Mutating a nanobody against an anti-sigma factor antagonist

The target is an anti-sigma factor antagonist from Gammaproteobacteria.

Target sequence, possibly a single domain of the protein: MSILSSKEAGVLIVMPGIRLDTQSAPETDQLIVDAITRGETRVLVDFAQTGYISSAGLRVLLKATKQLKQSGGAFGLCNANEQIREVLEISGFATIIACYASLDEALQALSA

Starting nanobody, numbered sequentially along the chain: EVQLVESGGGLVQAGGSLRLSCVASGINIGEYAHAWYRQPPGNERDWVATILDEYTFYADSVKGRFTVSRDNAKNTLYLQMNSLEPEDTATYYCWDSDYNIWGQGTLVTVSS

The two are predicted to dock like this:
Amino acid sequence: MSILSSKEAGVLIVMPGIRLDTQSAPETDQLIVDAITRGETRVLVDFAQTGYISSAGLRVLLKATKQLKQSGGAFGLCNANEQIREVLEISGFATIIACYASLDEALQALSA
Amino acid sequence: EVQLVESGGGLVQAGGSLRLSCVASGINIGEYAHAWYRQPPGNERDWVATILDEYTFYADSVKGRFTVSRDNAKNTLYLQMNSLEPEDTATYYCWDSDYNIWGQGTLVTVSS
């Protein structure tokens, strides 16, 4: 199984499974949307167990970025492997979504 | 066979406008993230703009002057370039996220 979530220092941490793709993106999207609706304003996607992202996954990240920006919140990513980081960089996503090397760095940035 | 083919480049005076096209075959351009890059003579490729669904975003150097769009019926990605400057001189490439492929490029030269 696949997606996990937890909360630390006021930040909701969402950890997708081994792939964030067409099959898993809807569950990830629903979890984030529900959390924002409940009032979460600081959300972090942790890629520690994720090896691949597709355009379906990128859509989830873009949607979350836009929703949290509109509500004055913050959205970030951490622990992207080389493959995921390459996609984020070539697609230009790294210019609009804060990407952190580690969970600790992300929590420091988002919990302030 | 999956292929991207850019066209529309040419010589234009500073302050002018140009529209680049990227025609895709073998893929549906409306399903994936697509980016425009440019490579100035003797330099590395620089990110210009990205489109995924209704989301568009741009490098700071082109924001407000360039617009990325697409026509799914024609399977074509566009880059509308306005208020062109000599620094915009480059070979422009399009890129598809899920196949990780590039076109052959189209040269834009902006003269003063």

All structures and effects on binding described here come from computation, and none has been measured.

1. F57D, in the nanobody's CDR2, is predicted to boost binding. The phenylalanine lies against target G92, F93 and I96, whereas the aspartate makes no lasting contact. Nanobody Y55 takes over F93 and I96, and nanobody D98 gains a backbone hydrogen bond to target Y52, although the binder's W47 and L52 give up some packing. Any benefit therefore seems indirect. This variant becomes the working design.

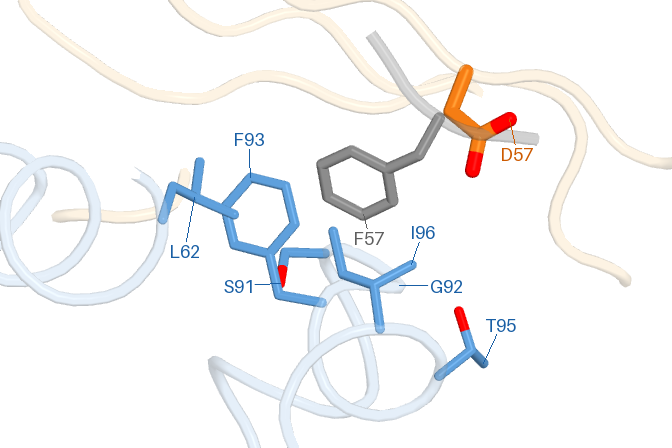
F57D beside target G92, F93 and I96, with the old side chain in gray, the new one in orange and target residues in blue. These views use one predicted model apiece and draw its polar contacts as dashes; a bond that most other predictions lack is treated as absent in the text.

2. W95I, in CDR3, is predicted to diminish binding. The broad tryptophan ring spans V87, I90 and S91 on a target helix, while isoleucine reaches only I90. Nanobody S97 also loses its hydrogen bond to target S55. The smaller side chain probably covers too little of the helix, and W95 stays.

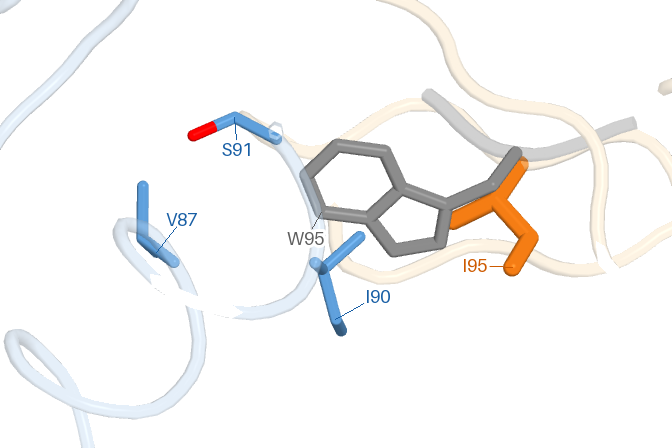
W95I with target V87, I90 and S91.

3. Back in CDR2, D57L brings a predicted boost in binding. Where aspartate has no steady partner, leucine meets target F93 and I96, and nanobody Y55 shifts from those residues back to target L62. An aliphatic side chain plausibly suits this nonpolar patch, though hydrophobicity alone cannot explain why aspartate outdoes phenylalanine. L57 is carried forward.

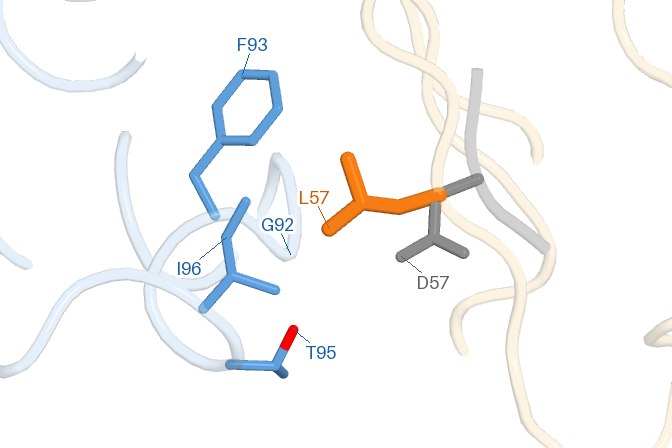
D57L near target G92, F93, T95 and I96.

4. W95H is predicted to diminish binding sharply. Histidine keeps the contact with target I90 but lets go of S91, and the nanobody's framework W102 also parts from I90. A smaller, more polar ring is apparently a poor substitute. Together with the isoleucine result, this suggests that the full nonpolar face of tryptophan matters, and the working design keeps it.

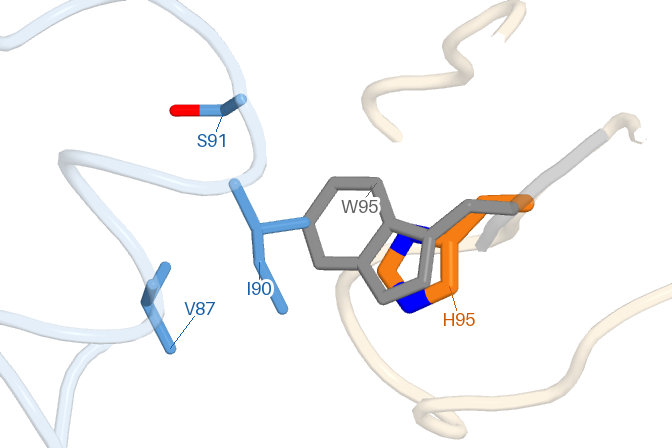
W95H alongside the target helix bearing V87, I90 and S91.

5. With S97I, in CDR3, predicted binding diminishes. The serine hydroxyl hydrogen-bonds to target S55, and isoleucine trades that bond for packing against target L58 and S91. Meanwhile nanobody W95 loses target S91, and nanobody W102 loses target I90. The added bulk seems to disturb its neighbours as well as removing a polar contact, so serine is retained.

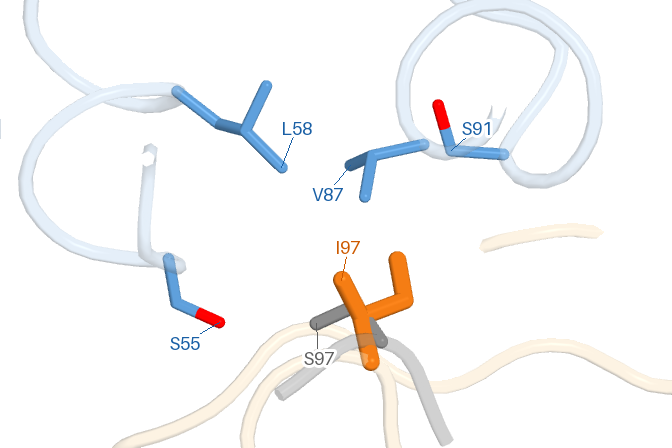
S97I among target S55, L58, V87 and S91.

6. A33V, in CDR1, is predicted to diminish binding greatly. The backbone hydrogen bond to target S55 survives, and valine adds contacts with target S55, L58 and F93. No contact is lost, so the contacts alone do not explain the result. A branched side chain may simply be too large for the space. Alanine remains.

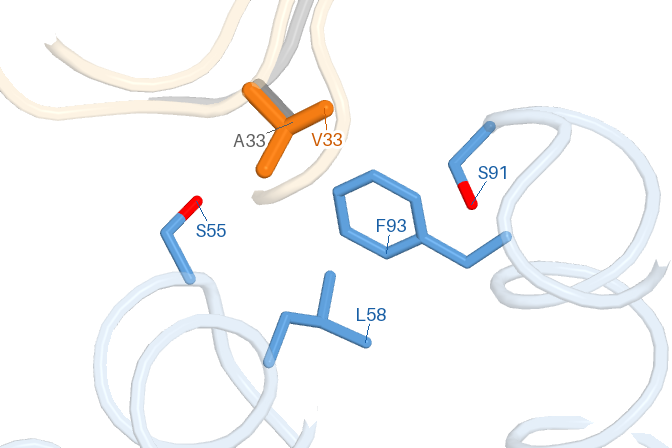
A33V with target S55, L58, S91 and F93.

7. The CDR2 mutation L52Y is expected to diminish binding severely. Leucine nestles against target L58, R59 and F93. With tyrosine, the nanobody cannot be placed reliably on the target, so its new contacts are unknown. The long phenolic side chain may not fit where leucine does, and the variant is dropped.

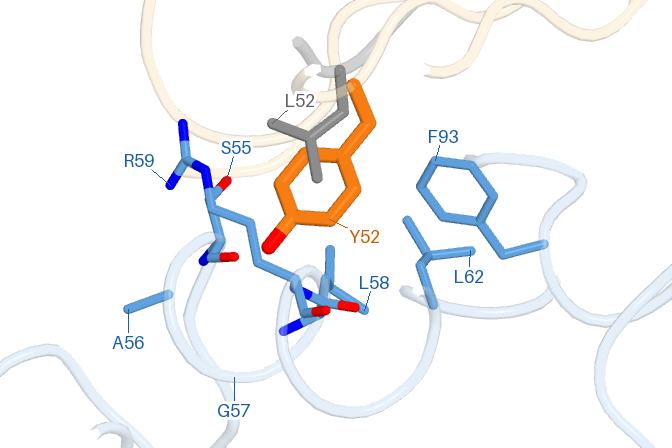
L52Y laid onto the earlier design's pose, near target S55, L58, R59, L62 and F93.

8. Y32H, in CDR1, is predicted to boost binding. Tyrosine rests on target S55, while histidine only grazes S55 and R59. Elsewhere, nanobody W95 picks up target V87 and nanobody N100 hydrogen-bonds to target E86, as the binder's W47 and L57 release target G92 and I96, respectively. The smaller ring may let CDR3 settle more favorably, since its own contacts offer little explanation. H32 joins L57 in the working design.

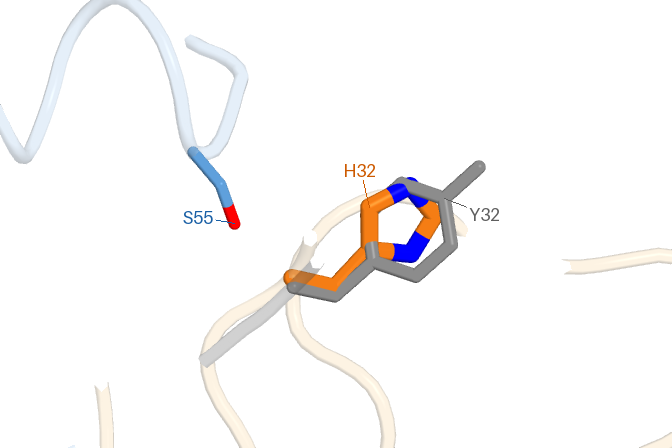
Y32H next to target S55.

9. A33V, now on the H32 background, is again predicted to diminish binding, though less steeply. As before, valine preserves the backbone hydrogen bond to target S55 and adds packing with target S55, L58 and F93. A penalty on both backgrounds supports the idea that these extra contacts reflect crowding. The working design keeps A33.

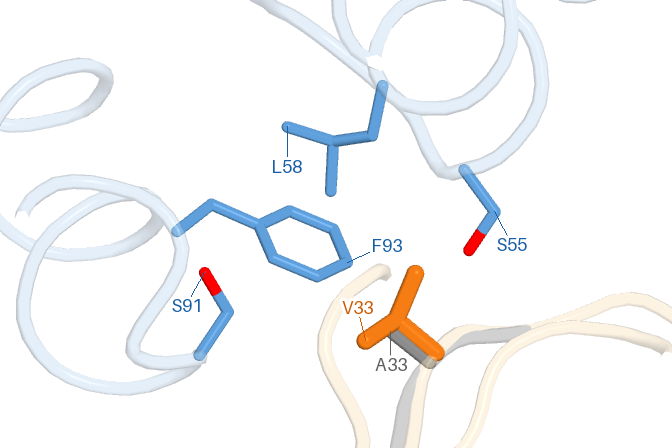
A33V in the H32 background, with target S55, L58, S91 and F93.

10. Y55F, in CDR2, leaves predicted binding essentially unchanged. Either ring lies against target L62, and phenylalanine also reaches target F93 and I96. The tyrosine hydroxyl thus appears dispensable, but the wider nonpolar contact brings no clear advantage. The mutation is not adopted.

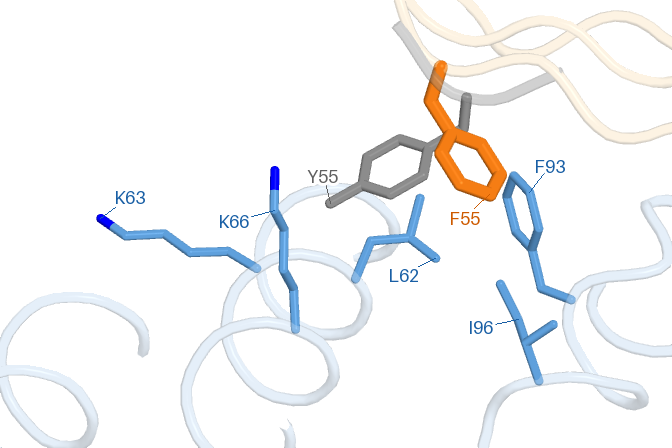
Y55F near target L62, K66, F93 and I96.

11. N100R, in CDR3, is predicted to make little difference to binding. Asparagine hydrogen-bonds to target E86. Arginine instead lies along target Y52 and V87 and bonds to the backbone of target I53, without the salt bridge to E86 that its charge might suggest. One set of interactions seems to offset the other, and N100 stays.

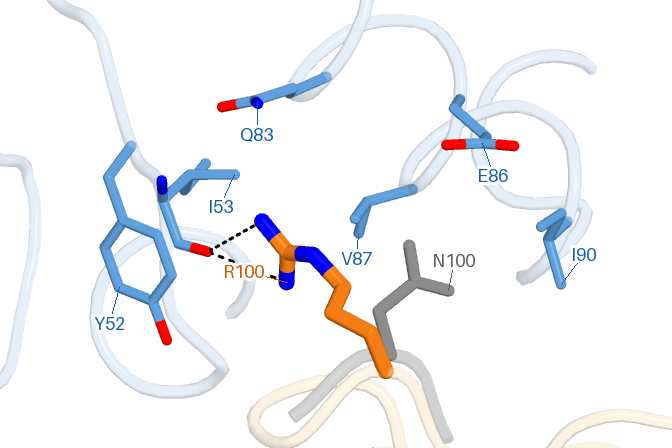
N100R with target Y52, I53, E86 and V87.

12. L52V strongly diminishes predicted binding. Valine still touches target F93 but falls short of target R59. Nanobody A33 and S97 lose their hydrogen bonds to target S55, and new bonds from nanobody E31 and Y37 apparently do not compensate. With both a shorter and a larger residue faring badly, leucine's size and shape probably help seat the surrounding loops. It is retained.

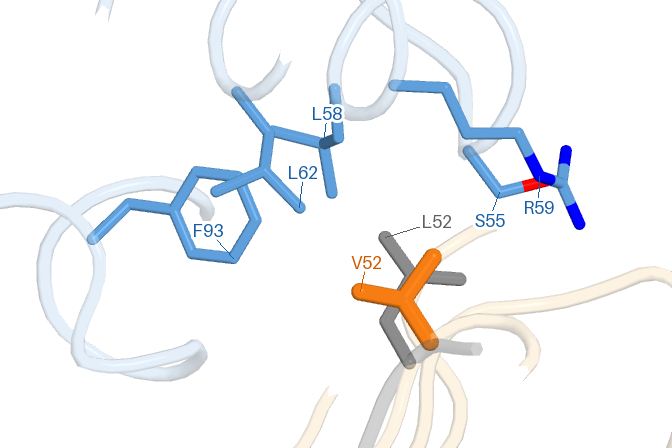
L52V beside target S55, L58, R59 and F93.

13. D98N, in CDR3, is predicted to diminish binding. Aspartate sits against target S54 and S55, hydrogen-bonds to the side chain and backbone of S55, and uses its own backbone to bond to target Y52. Asparagine keeps the S55 bonds but loses the Y52 bond, while nanobody A33 and S97 lose theirs to S55. Because S55 lies at the start of a helix, where backbone NH groups are exposed, a carboxylate may suit it better than a neutral amide. D98 stays.

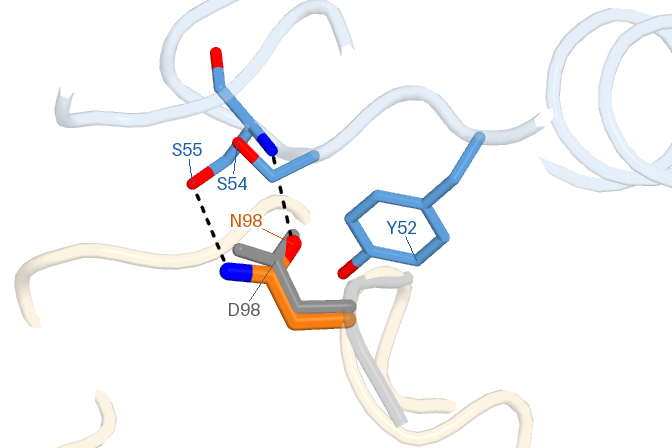
D98N with target Y52, S54 and S55.

14. For L57K, predicted binding holds about level. Leucine contacts target F93, whereas lysine only brushes target T95 and I96. Nanobody Y55 leaves target L62 for F93 and I96, the residues it also covers when position 57 is aspartate. Such compensation may be why this position tolerates either charge. The working design keeps leucine.

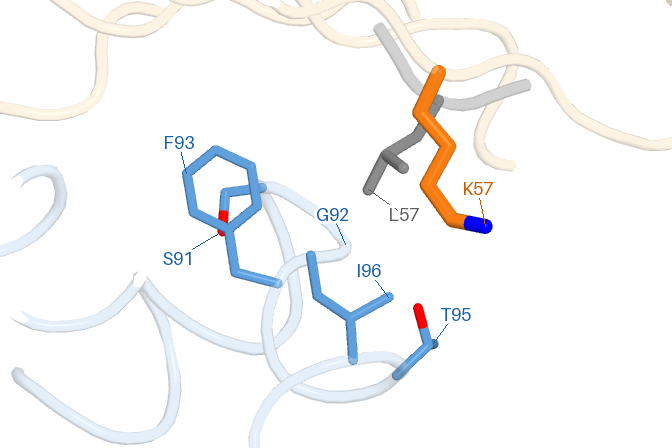
L57K near target F93, T95 and I96.

15. D98A is expected to diminish binding. Alanine has no side-chain group that can accept a hydrogen bond, and none of the aspartate's contacts with target Y52, S54 and S55 persists. Nanobody E31 gains a backbone bond to target S55, but that seems insufficient to replace the CDR3 anchor. The variant is set aside.

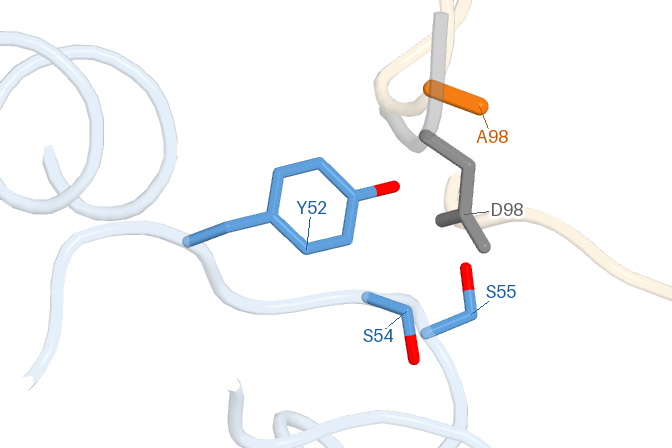
D98A beside target Y52, S54 and S55.

16. Predicted binding also diminishes with D98G. Like alanine, glycine has no stable hold on target Y52, S54 or S55, and here nanobody W95 loses target V87 as well. Added loop flexibility may contribute, but the missing carboxylate is the simpler explanation. The working design is unchanged.

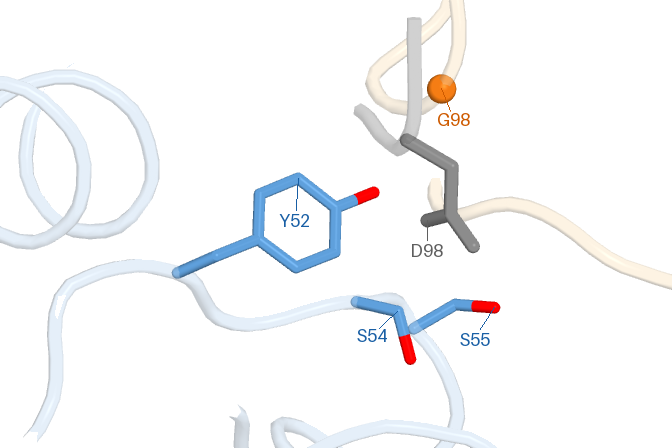
D98G shown with target Y52, S54 and S55.

17. D98F is predicted to diminish binding by a large margin. The ring makes only glancing contact with target Y52 and reproduces none of the aspartate's hydrogen bonds. It probably compounds the loss of the carboxylate by putting nonpolar bulk beside the target's polar S54 and S55. Aspartate is kept.

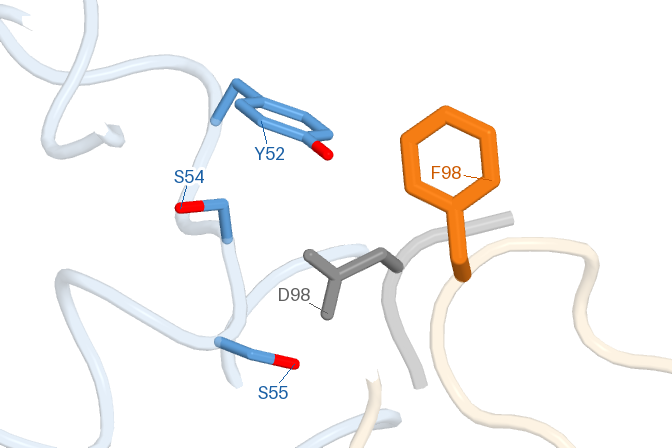
D98F next to target Y52, S54 and S55.

The best design overall is Y32H/F57L, with the leucine reached by way of aspartate. It is predicted to bind far better than the starting nanobody, and its interface is modelled with confidence.

Final sequence: EVQLVESGGGLVQAGGSLRLSCVASGINIGEHAHAWYRQPPGNERDWVATILDEYTLYADSVKGRFTVSRDNAKNTLYLQMNSLEPEDTATYYCWDSDYNIWGQGTLVTVSS

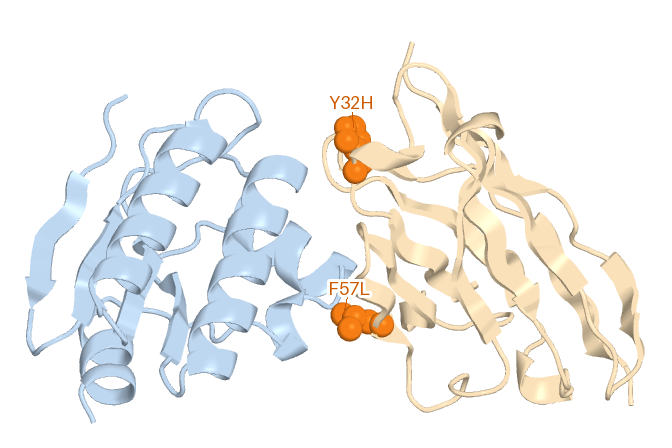
The whole final complex, with the target in pale blue, the nanobody in pale orange and the Y32H/F57L side chains as orange spheres.

The predictions favor a binder that combines a polar grip on target S55 with closely fitted packing on the nearby helices. The grip comes from the nanobody's A33 backbone, S97 hydroxyl and D98 carboxylate. Every replacement tried at 98 diminishes predicted binding, even asparagine. For packing, the models prefer tryptophan at nanobody position 95, across target V87, I90 and S91, and leucine at nanobody position 52, against target R59 and F93. The nanobody's E31 backbone and D53 salt bridge also engage target R59, and its Y37, T50 and W102 meet the target around I90 and S91, though no variant tests these positions.

The room for change lies around this core. In the nanobody, histidine is favored over tyrosine at 32. At 57, leucine is preferred to aspartate and aspartate to phenylalanine, with lysine about equal to leucine. Position 55 accepts tyrosine or phenylalanine, and 100 accepts asparagine or arginine. The predictions argue against branched bulk at 33 or 97, a smaller side chain at 95, resizing 52 and removing the carboxylate at 98. Extra contacts alone are a poor guide on this surface, where predicted binding seems to depend more on keeping the core well seated.